Engineer: What surface of the target does the binder cover?

Analyst: The target is a phage portal protein, possibly just one domain of it. The binder, a nanobody, covers a loop region bearing prolines and basic residues, along with a neighbouring helical face rich in acidic side chains. The structures and binding effects are all computed estimates, which only experiments could confirm.

Engineer: Here is the target sequence: MSNLSAFMRANVEQIENHKFAASPRIKGEDGKPMEWEICCISADEYARIRSACIRQVPVPGKKGQYTQQLDTYTFQAKVAARCTVFPDLNNAALQNDWGVAKPEELIGKLLIGGEFDDYVTEVFQVNGFKTDDDMVAEAKN

And here is the starting nanobody, numbered sequentially along the chain: QVQLQESGGGLVQAGGSLRLSCAASGNTFSSYWMGWYRQAPGKEREFVAAIYGSGSTLYADSVKGRFTISRDNAKNTVYLQMNSLKPEDTAVYYCASGGLKYWGQGTQVTVSS

The two are predicted to dock like this:
């Protein structure tokens, strides 16, 4: 009998979701900042999101030549939105209230810049992804 | 990583004042916002106040006009000035980083009637 049963989805342990209070301005009925809930995503889902955020940028001084550049904000917003289990950023009533049609747009409306940066950092840490700040810190050592 | 240490608690008569301090060890605050919470015996922990890196503040309704949160970024310290104290303010007061990721050990505030 092969040990391959250990690799079946039913037998692979799932990482529990993490809680994070992204904004003190968004409070529950008890007056406490609402805790957002963050999940992990698979490596292939992360890669699909990243690929969707690549744009073509002209190479300076080389007419007709292009290079690829990551739309960092859109990538971060899409990853953060995809990893958000609560609040439900796909809720139509909530999206309509904020005048948006996509979960990554909604998160960008709900959180102010510093709150967004904090949340993205937490999402990436929960998933074990490196951020630009992590790369800079490693380079200094 | 951020370590948080509260100080300034104690016993005070109703109508009195106390100033709590929360020192963050390390270089800088890791979070864009910091907060104060409190927990009275037999009750759930409740939000008191929050302050952003910009200096903008938020307060629970029960403390508006009486408490003032402030920060000194050079000292990596957050303060809670508590005026017109009431017996209902009796609690352990906790400093917390944004996201509620890190908490201090708490400082006891007791307001006698």
């Amino acid at each position: 009998m092969s040990n391959l049963s250990a690799f079946m989805r039913a037998n692979v342990e799932q990482i529990e979701n993490h809680k994070f209070a992204a904004s003190p301005r968004i409070k529950g009925e008890d007056g406490k900042p609402m805790e957002w809930e963050i999940c992990c995503i698979s490596a292939d889902e992360y890669a699909r999101i990243r690929s969707a955020c690549i744009r073509q940028v002209p190479v300076p001084g080389k007419k007709g030549q292009y290079t690829q550049q990551l739309d960092t904000y859109t990538f971060q917003a899409k990853v953060a939105a995809r990893c958000t289990v609560f609040p439900d950023l796909n809720n139509a009533a909530l999206q309509n209230d904020w005048g948006v049609a996509k979960p990554e747009e909604l998160i960008g409306k709900l959180l102010i810049g510093g709150e967004f940066d904090d949340y993205v950092t937490e999402v990436f840490q929960v998933n074990g992804f490196k951020t630009d700040d992590d790369m800079v810190a490693e380079a200094k050592n | 990583q951020v370590q948080l240490q509260e100080s300034g608690g104690g016993l005070v008569q109703a109508g009195g004042s106390l100033r709590l301090s929360c020192a963050a060890s390390g270089n800088t605050f890791s979070s864009y916002w910091m907060g104060w919470y409190r927990q009275a015996p037999g009750k759930e922990r409740e939000f008191v106040a929050a302050i952003y890196g910009s200096g903008s503040t938020l307060y629970a309704d029960s403390v508006k006009g009486r408490f003032t949160i402030s920060r000194d970024n050079a000292k990596n310290t957050v303060y809670l000035q508590m005026n017109s104290l009431k017996p209902e303010d009796t609690a352990v007061y906790y400093c917390a980083s944004g996201g509620l990721k890190y908490w201090g050990q708490g400082t006891q505030v007791t307001v006698s009637s």

Each edit is in the binder, and each variant is compared with the reference, the best design so far. What does L58A, in CDR2, do?

Analyst: The predicted effect is strongly negative. The binder's Leu58 rests against the target's Pro24 and Arg25, and with alanine there is no reliable placement of the binder. The shorter side chain probably leaves that part of the loop uncovered.

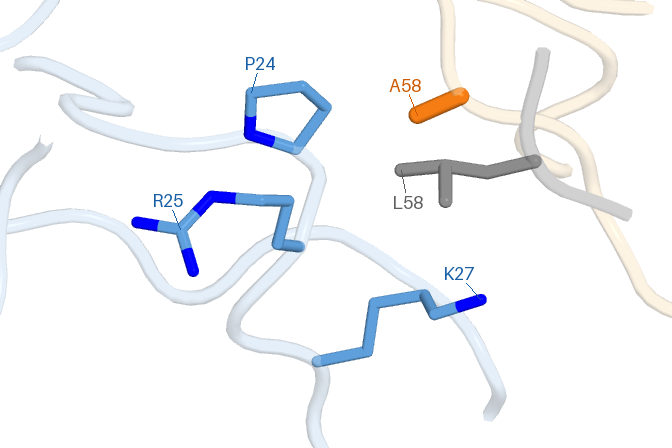
L58A beside the target's Pro24, Arg25 and Lys27, with the old side chain gray, the new one orange and target residues blue. Here and below, any dashes link polar atoms that lie close in one sampled model; the text goes by what most predictions agree on, which may be fewer bonds.

Engineer: What about Y32D in CDR1 together with Y52R in CDR2?

Analyst: That variant is predicted to bind far more weakly. Tyr32 lies against the target's Ile112 and Gly114, and its backbone hydrogen-bonds to Asp118. Tyr52 touches Pro24 and Ile112 and hydrogen-bonds to Arg25 and Glu115. After the edits, no dependable complex emerges. Each new charge could meet a like charge on the target, but their effects cannot be separated here.

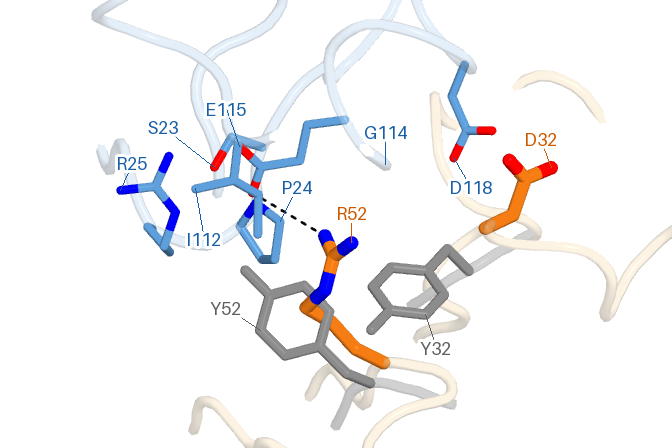
Y32D and Y52R near the target's Pro24, Arg25, Glu115 and Asp118.

Engineer: And Y32S alone?

Analyst: It is predicted to be beneficial and becomes the reference. Serine gives up the target's Ile112 but keeps the Gly114 contact and the backbone bond to Asp118, and its hydroxyl adds a hydrogen bond to that aspartate. A short donor seems to suit this acidic spot, even though the binder's Tyr52 loses its hold on Arg25.

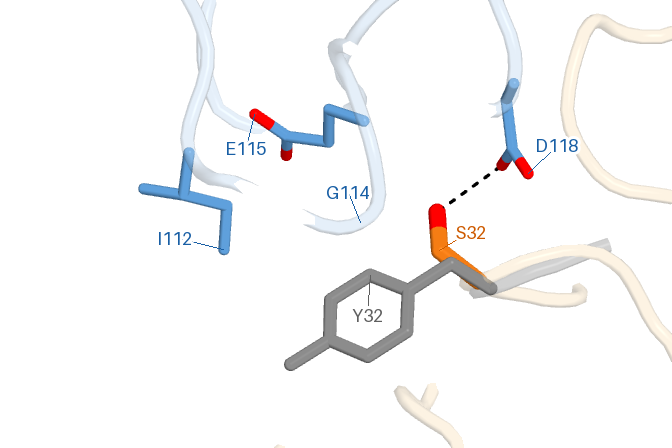
Y32S with the target's Ile112, Gly114, Glu115 and Asp118.

Engineer: With Ser32 in place, how does Y52N fare?

Analyst: The predicted effect is negative. Tyrosine spans the target's Pro24, Ile112 and Glu115, whereas asparagine only grazes Ile112. The binder's Ser30 gains a bond to Asp118, and Trp33 gains one to Glu115 while leaving Ala21. These shifts apparently do not make up for the lost coverage.

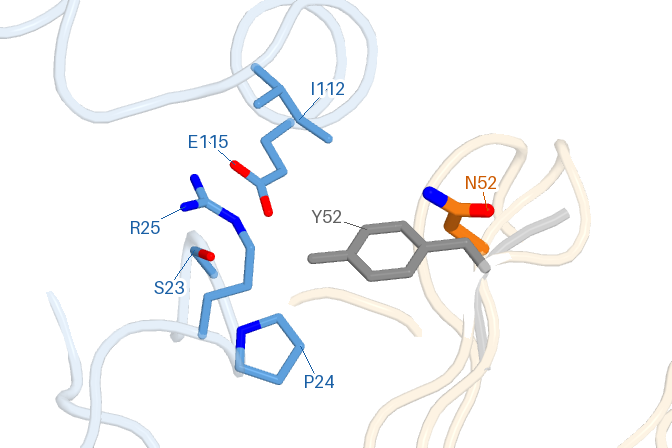
Y52N near the target's Pro24, Ile112 and Glu115.

Engineer: What happens with K101R, in CDR3?

Analyst: It is predicted to bind more weakly. Arginine retains lysine's salt bridge to the target's Glu122 and its hydrogen bond to Gln125, but no longer lies snugly against Glu122. Side-chain shape may therefore matter here as well as charge.

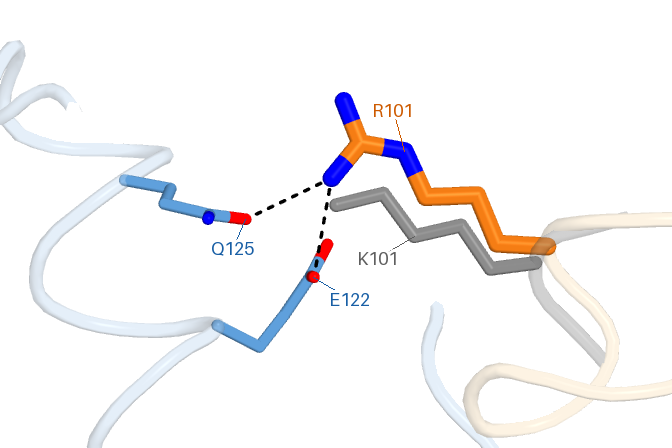
K101R with the target's Glu122 and Gln125.

Engineer: And G99W, in the same loop?

Analyst: This edit is predicted to be highly deleterious. Gly99 makes a backbone-to-backbone hydrogen bond with the target's Ala21, and with tryptophan the binder finds no settled position. So close an approach of the main chains probably leaves little room for a side chain.

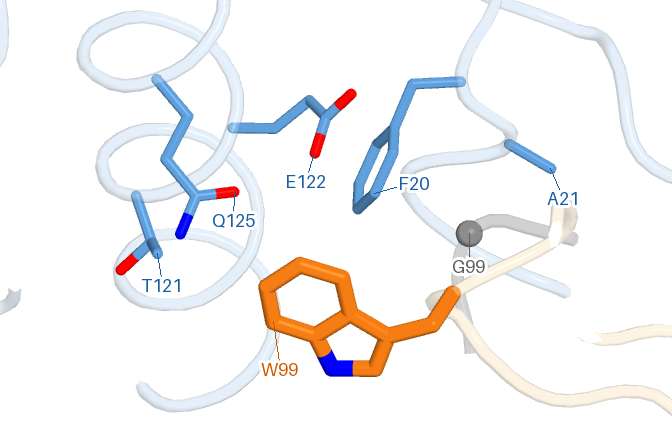
G99W laid onto the earlier design's pose, near the target's Phe20, Ala21, Glu122 and Gln125.

Engineer: What does Y52R do by itself?

Analyst: Binding is predicted to be much weaker. Tyrosine's contacts with the target's Pro24, Ile112 and Glu115 give way to an uncertain binding mode. Arginine might look like a partner for Glu115, but the target's Arg25 is also close and may repel it. This edit could be enough to explain the earlier result with Y32D.

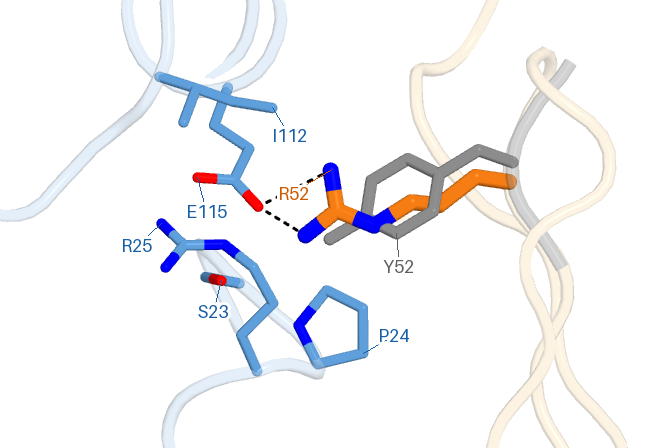
Y52R among the target's Pro24, Arg25, Ile112 and Glu115.

Engineer: How about L58V with G99S?

Analyst: Together they have a large negative predicted effect. Val58 still reaches the target's Pro24 but not Arg25, while Ser99 leans on Phe20 and loses the backbone bond to Ala21. The binder's Phe47 newly meets Pro24, and its Tyr59 backbone bonds to Lys27, which suggests a shifted fit. Either edit could be responsible.

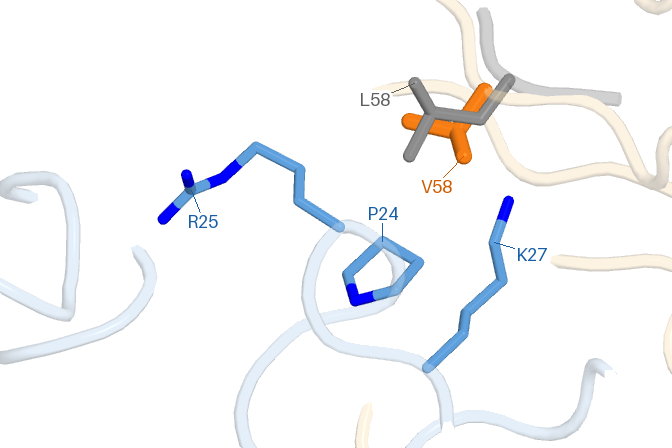
L58V beside the target's Pro24, Arg25 and Lys27.

Engineer: And G99A alone?

Analyst: It is predicted to bind far more weakly. Alanine keeps the backbone bond to the target's Ala21 and adds contact with Phe20 and Ala21, so the contacts do not explain the loss. Glycine may allow a loop shape that even a methyl group strains.

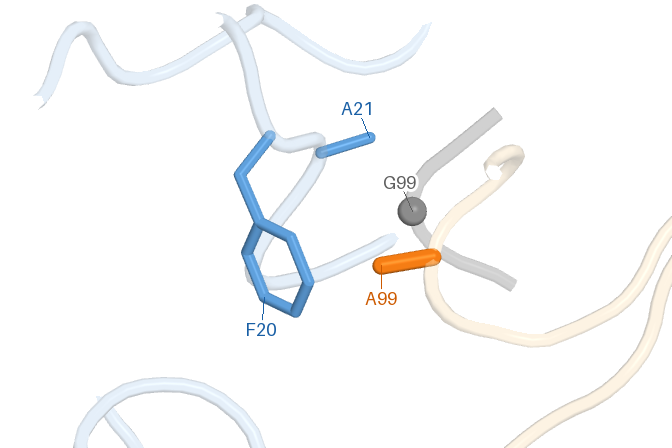
G99A with the target's Phe20 and Ala21.

Engineer: What if S32L accompanies G99A?

Analyst: The pair is predicted to be strongly deleterious. Leucine cannot reproduce Ser32's side-chain bond to the target's Asp118, and the complex becomes too uncertain to say whether residue 99 still bonds to Ala21. Since G99A alone carries a large predicted penalty, this says little about leucine.

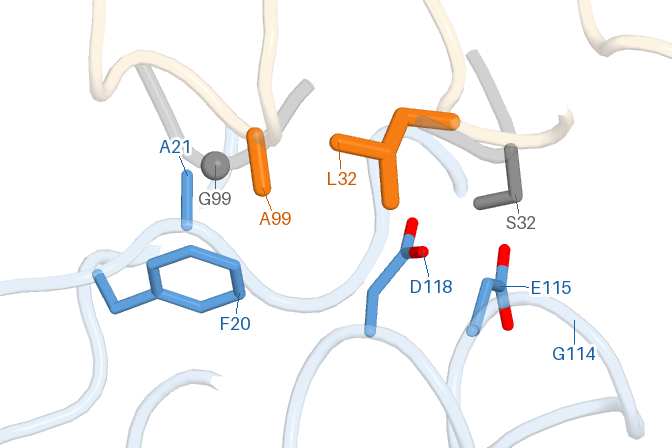
S32L and G99A laid onto the earlier design's pose, near the target's Phe20, Ala21, Gly114 and Asp118.

Engineer: How does Y52N do alongside L58Y?

Analyst: The predicted effect is negative. Tyr58 covers the target's Pro24 and Arg25 as leucine does, but Asn52 again merely brushes Ile112. The binder's Trp33 gains Pro33 and a bond to the Ala21 backbone. Meanwhile, Ser32 loses Gly114 and its backbone bond to Asp118, and framework Glu44 loses its salt bridge to the target's Lys32. Tyr58 does not offset the asparagine, though its own effect is unclear.

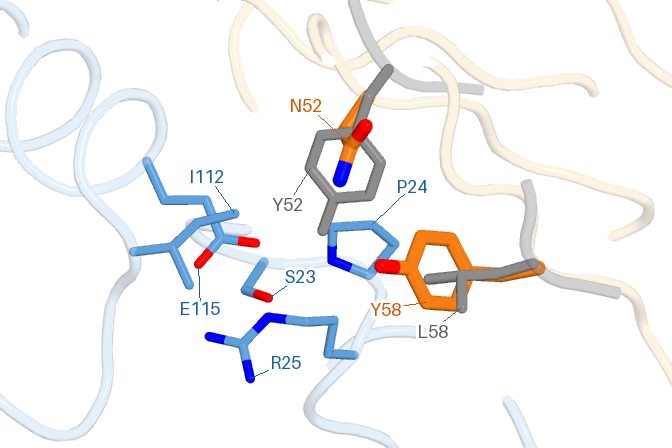
Y52N and L58Y near the target's Pro24, Arg25, Ile112 and Glu115.

Engineer: What about Y52M with Y59D, both in CDR2?

Analyst: This variant is predicted to bind more tightly and becomes the reference. Met52 lies against the target's Pro24 and Glu115, without tyrosine's hydrogen bond or Ile112 contact. Tyr59 has no steady partner, whereas Asp59 just reaches Lys27. The binder's Ser32 also gains contact with Glu115, and Trp33 bonds to the Ala21 backbone. Flexible methionine may let its neighbours settle, and aspartate may complement the lysine's charge, but neither edit can be credited alone.

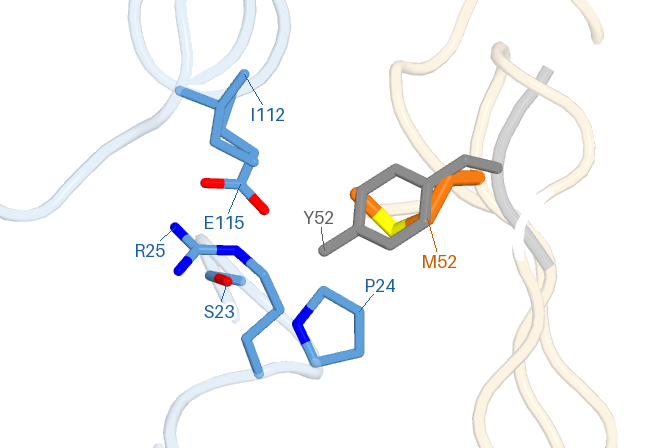
Y52M with the target's Pro24, Ile112 and Glu115.

Engineer: From there, what do S31A in CDR1 and G99N give?

Analyst: They are predicted to be very deleterious. In the reference, Ser31 only skims the target's Asp118 while Gly99 bonds to Ala21. The variant has no trustworthy docked arrangement. Given the other glycine replacements, G99N is the likelier cause.

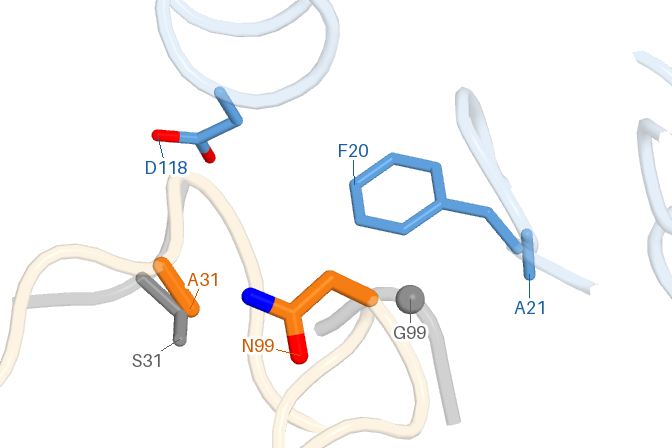
S31A and G99N with the target's Phe20, Ala21 and Asp118.

Engineer: And W33I, in CDR1?

Analyst: The predicted effect is sharply negative. Trp33 lies across the target's Ala21 and Pro24 and hydrogen-bonds to the Ala21 backbone. With isoleucine, the binder cannot be placed reliably. It is still hydrophobic, but lacks the broad ring and the NH donor, both of which plausibly suit this loop.

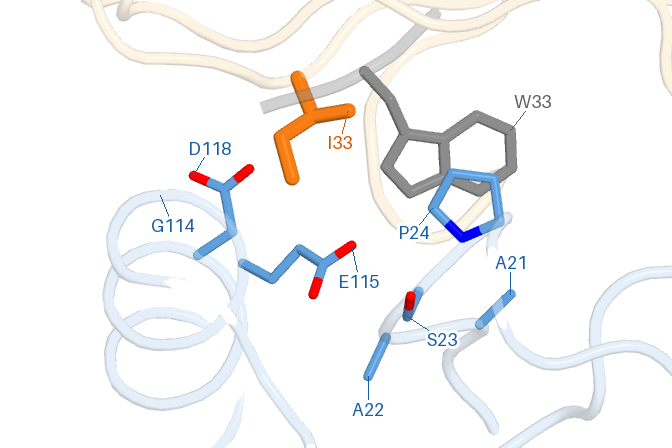
W33I near the target's Ala21, Ala22, Ser23 and Pro24.

Engineer: What about S32G combined with G98E, in CDR3?

Analyst: Much weaker binding is predicted. Ser32 nestles against the target's Gly114 and Glu115 and bonds to Asp118, while Gly98 lightly touches Phe20. The variant has no well-defined complex. Losing the hydroxyl could hurt, as could adding bulk and negative charge near an acidic face.

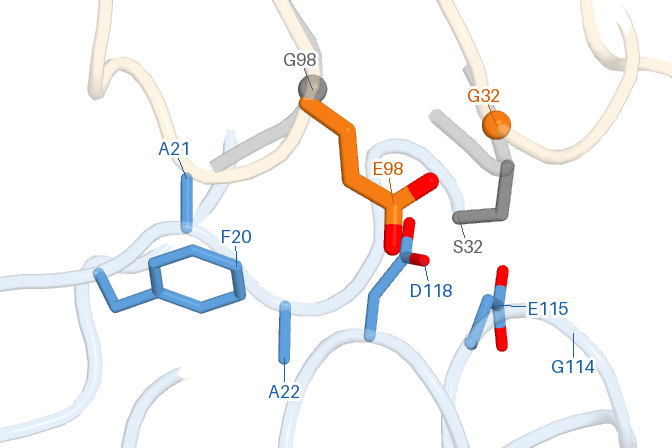
S32G and G98E laid onto the earlier design's pose, near the target's Phe20, Gly114, Glu115 and Asp118.

Engineer: And G99N with K101R?

Analyst: That combination is predicted to bind far more weakly. The pair replaces the binder residues that hold the target's Ala21, Glu122 and Gln125, and the binder's position becomes uncertain. The result fits the milder predicted penalty of K101R alone, compounded by the loss of glycine.

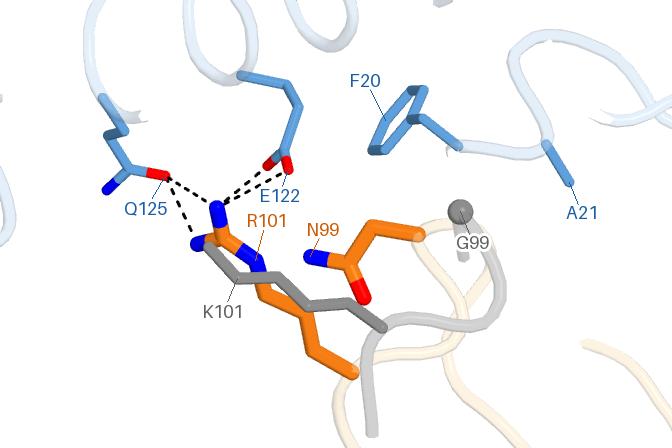
G99N and K101R with the target's Phe20, Ala21, Glu122 and Gln125.

Engineer: How do S30N in CDR1 and L100N in CDR3 fare?

Analyst: Their predicted effect is positive, making this the reference. Asn30 gives up serine's faint contact with the target's Asp118, and Asn100 sits against Ala21 as leucine does. The binder's Trp33 gains contact with the target's Pro33, while Glu44 loses its salt bridge to Lys32. These changes do not clearly explain the gain or show which edit supplies it.

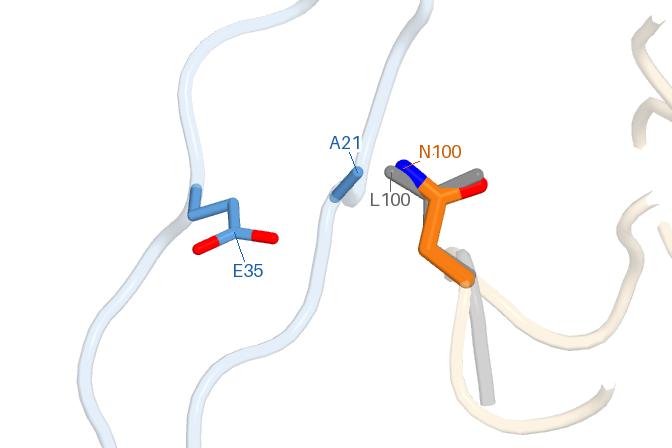
L100N with the target's Ala21 and Glu35.

Engineer: What about S32A with G99S?

Analyst: The variant is predicted to bind more weakly. Ala32 keeps the target's Gly114 and Glu115 and the backbone bond to Asp118, but loses the side-chain bond. Ser99 keeps the backbone bond to Ala21, adds another hydrogen bond there, and presses against Phe20 and Ala21. The missing hydroxyl at 32 or strain at 99 could outweigh those additions.

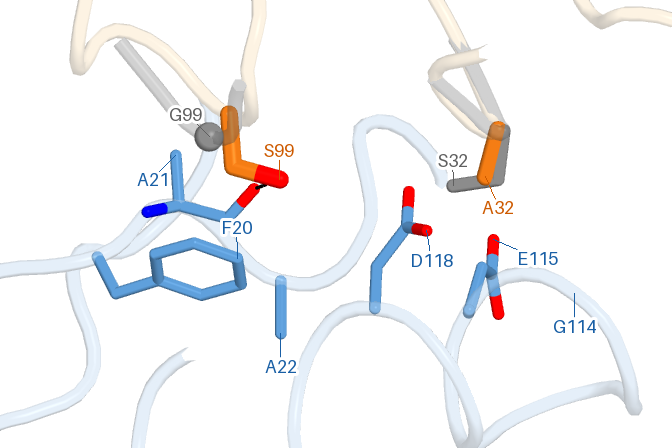
S32A and G99S near the target's Phe20, Ala21, Glu115 and Asp118.

Engineer: Which design is best overall?

Analyst: The one carrying S30N, Y32S, Y52M, Y59D and L100N. It is predicted to bind far more tightly than the starting nanobody, with a confidently modelled interface.

Its sequence is: QVQLQESGGGLVQAGGSLRLSCAASGNTFNSSWMGWYRQAPGKEREFVAAIMGSGSTLDADSVKGRFTISRDNAKNTVYLQMNSLKPEDTAVYYCASGGNKYWGQGTQVTVSS

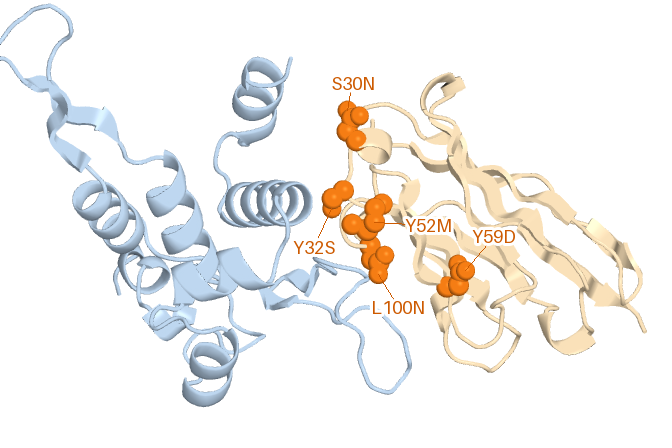
The whole final complex, with the target pale blue, the binder pale orange and side chains that differ from the start as orange spheres.

Engineer: So what does this target want from a binder?

Analyst: Along the target's loop, the predictions favor broad nonpolar coverage. The binder's Trp33 spans Ala21, Pro24 and Pro33, Leu58 reaches Pro24 and Arg25, and Ala50 and framework Phe47 add further contact. Position 52 appears to need a sizeable uncharged side chain between Pro24 and Glu115, such as tyrosine or methionine. At 99 they favor glycine, whose backbone pairs with Ala21.

On the acidic helical face, they favor a small hydrogen-bond donor, Ser32, for Asp118, and Lys101 for Glu122 and Gln125. Asn30, Asp59 and Asn100 are carried along, but like Met52 they have support only as parts of pairs.

The edits to avoid, on these predictions, are any side chain at 99, smaller hydrophobic residues at 33 or 58, arginine or asparagine at 52, and arginine at 101.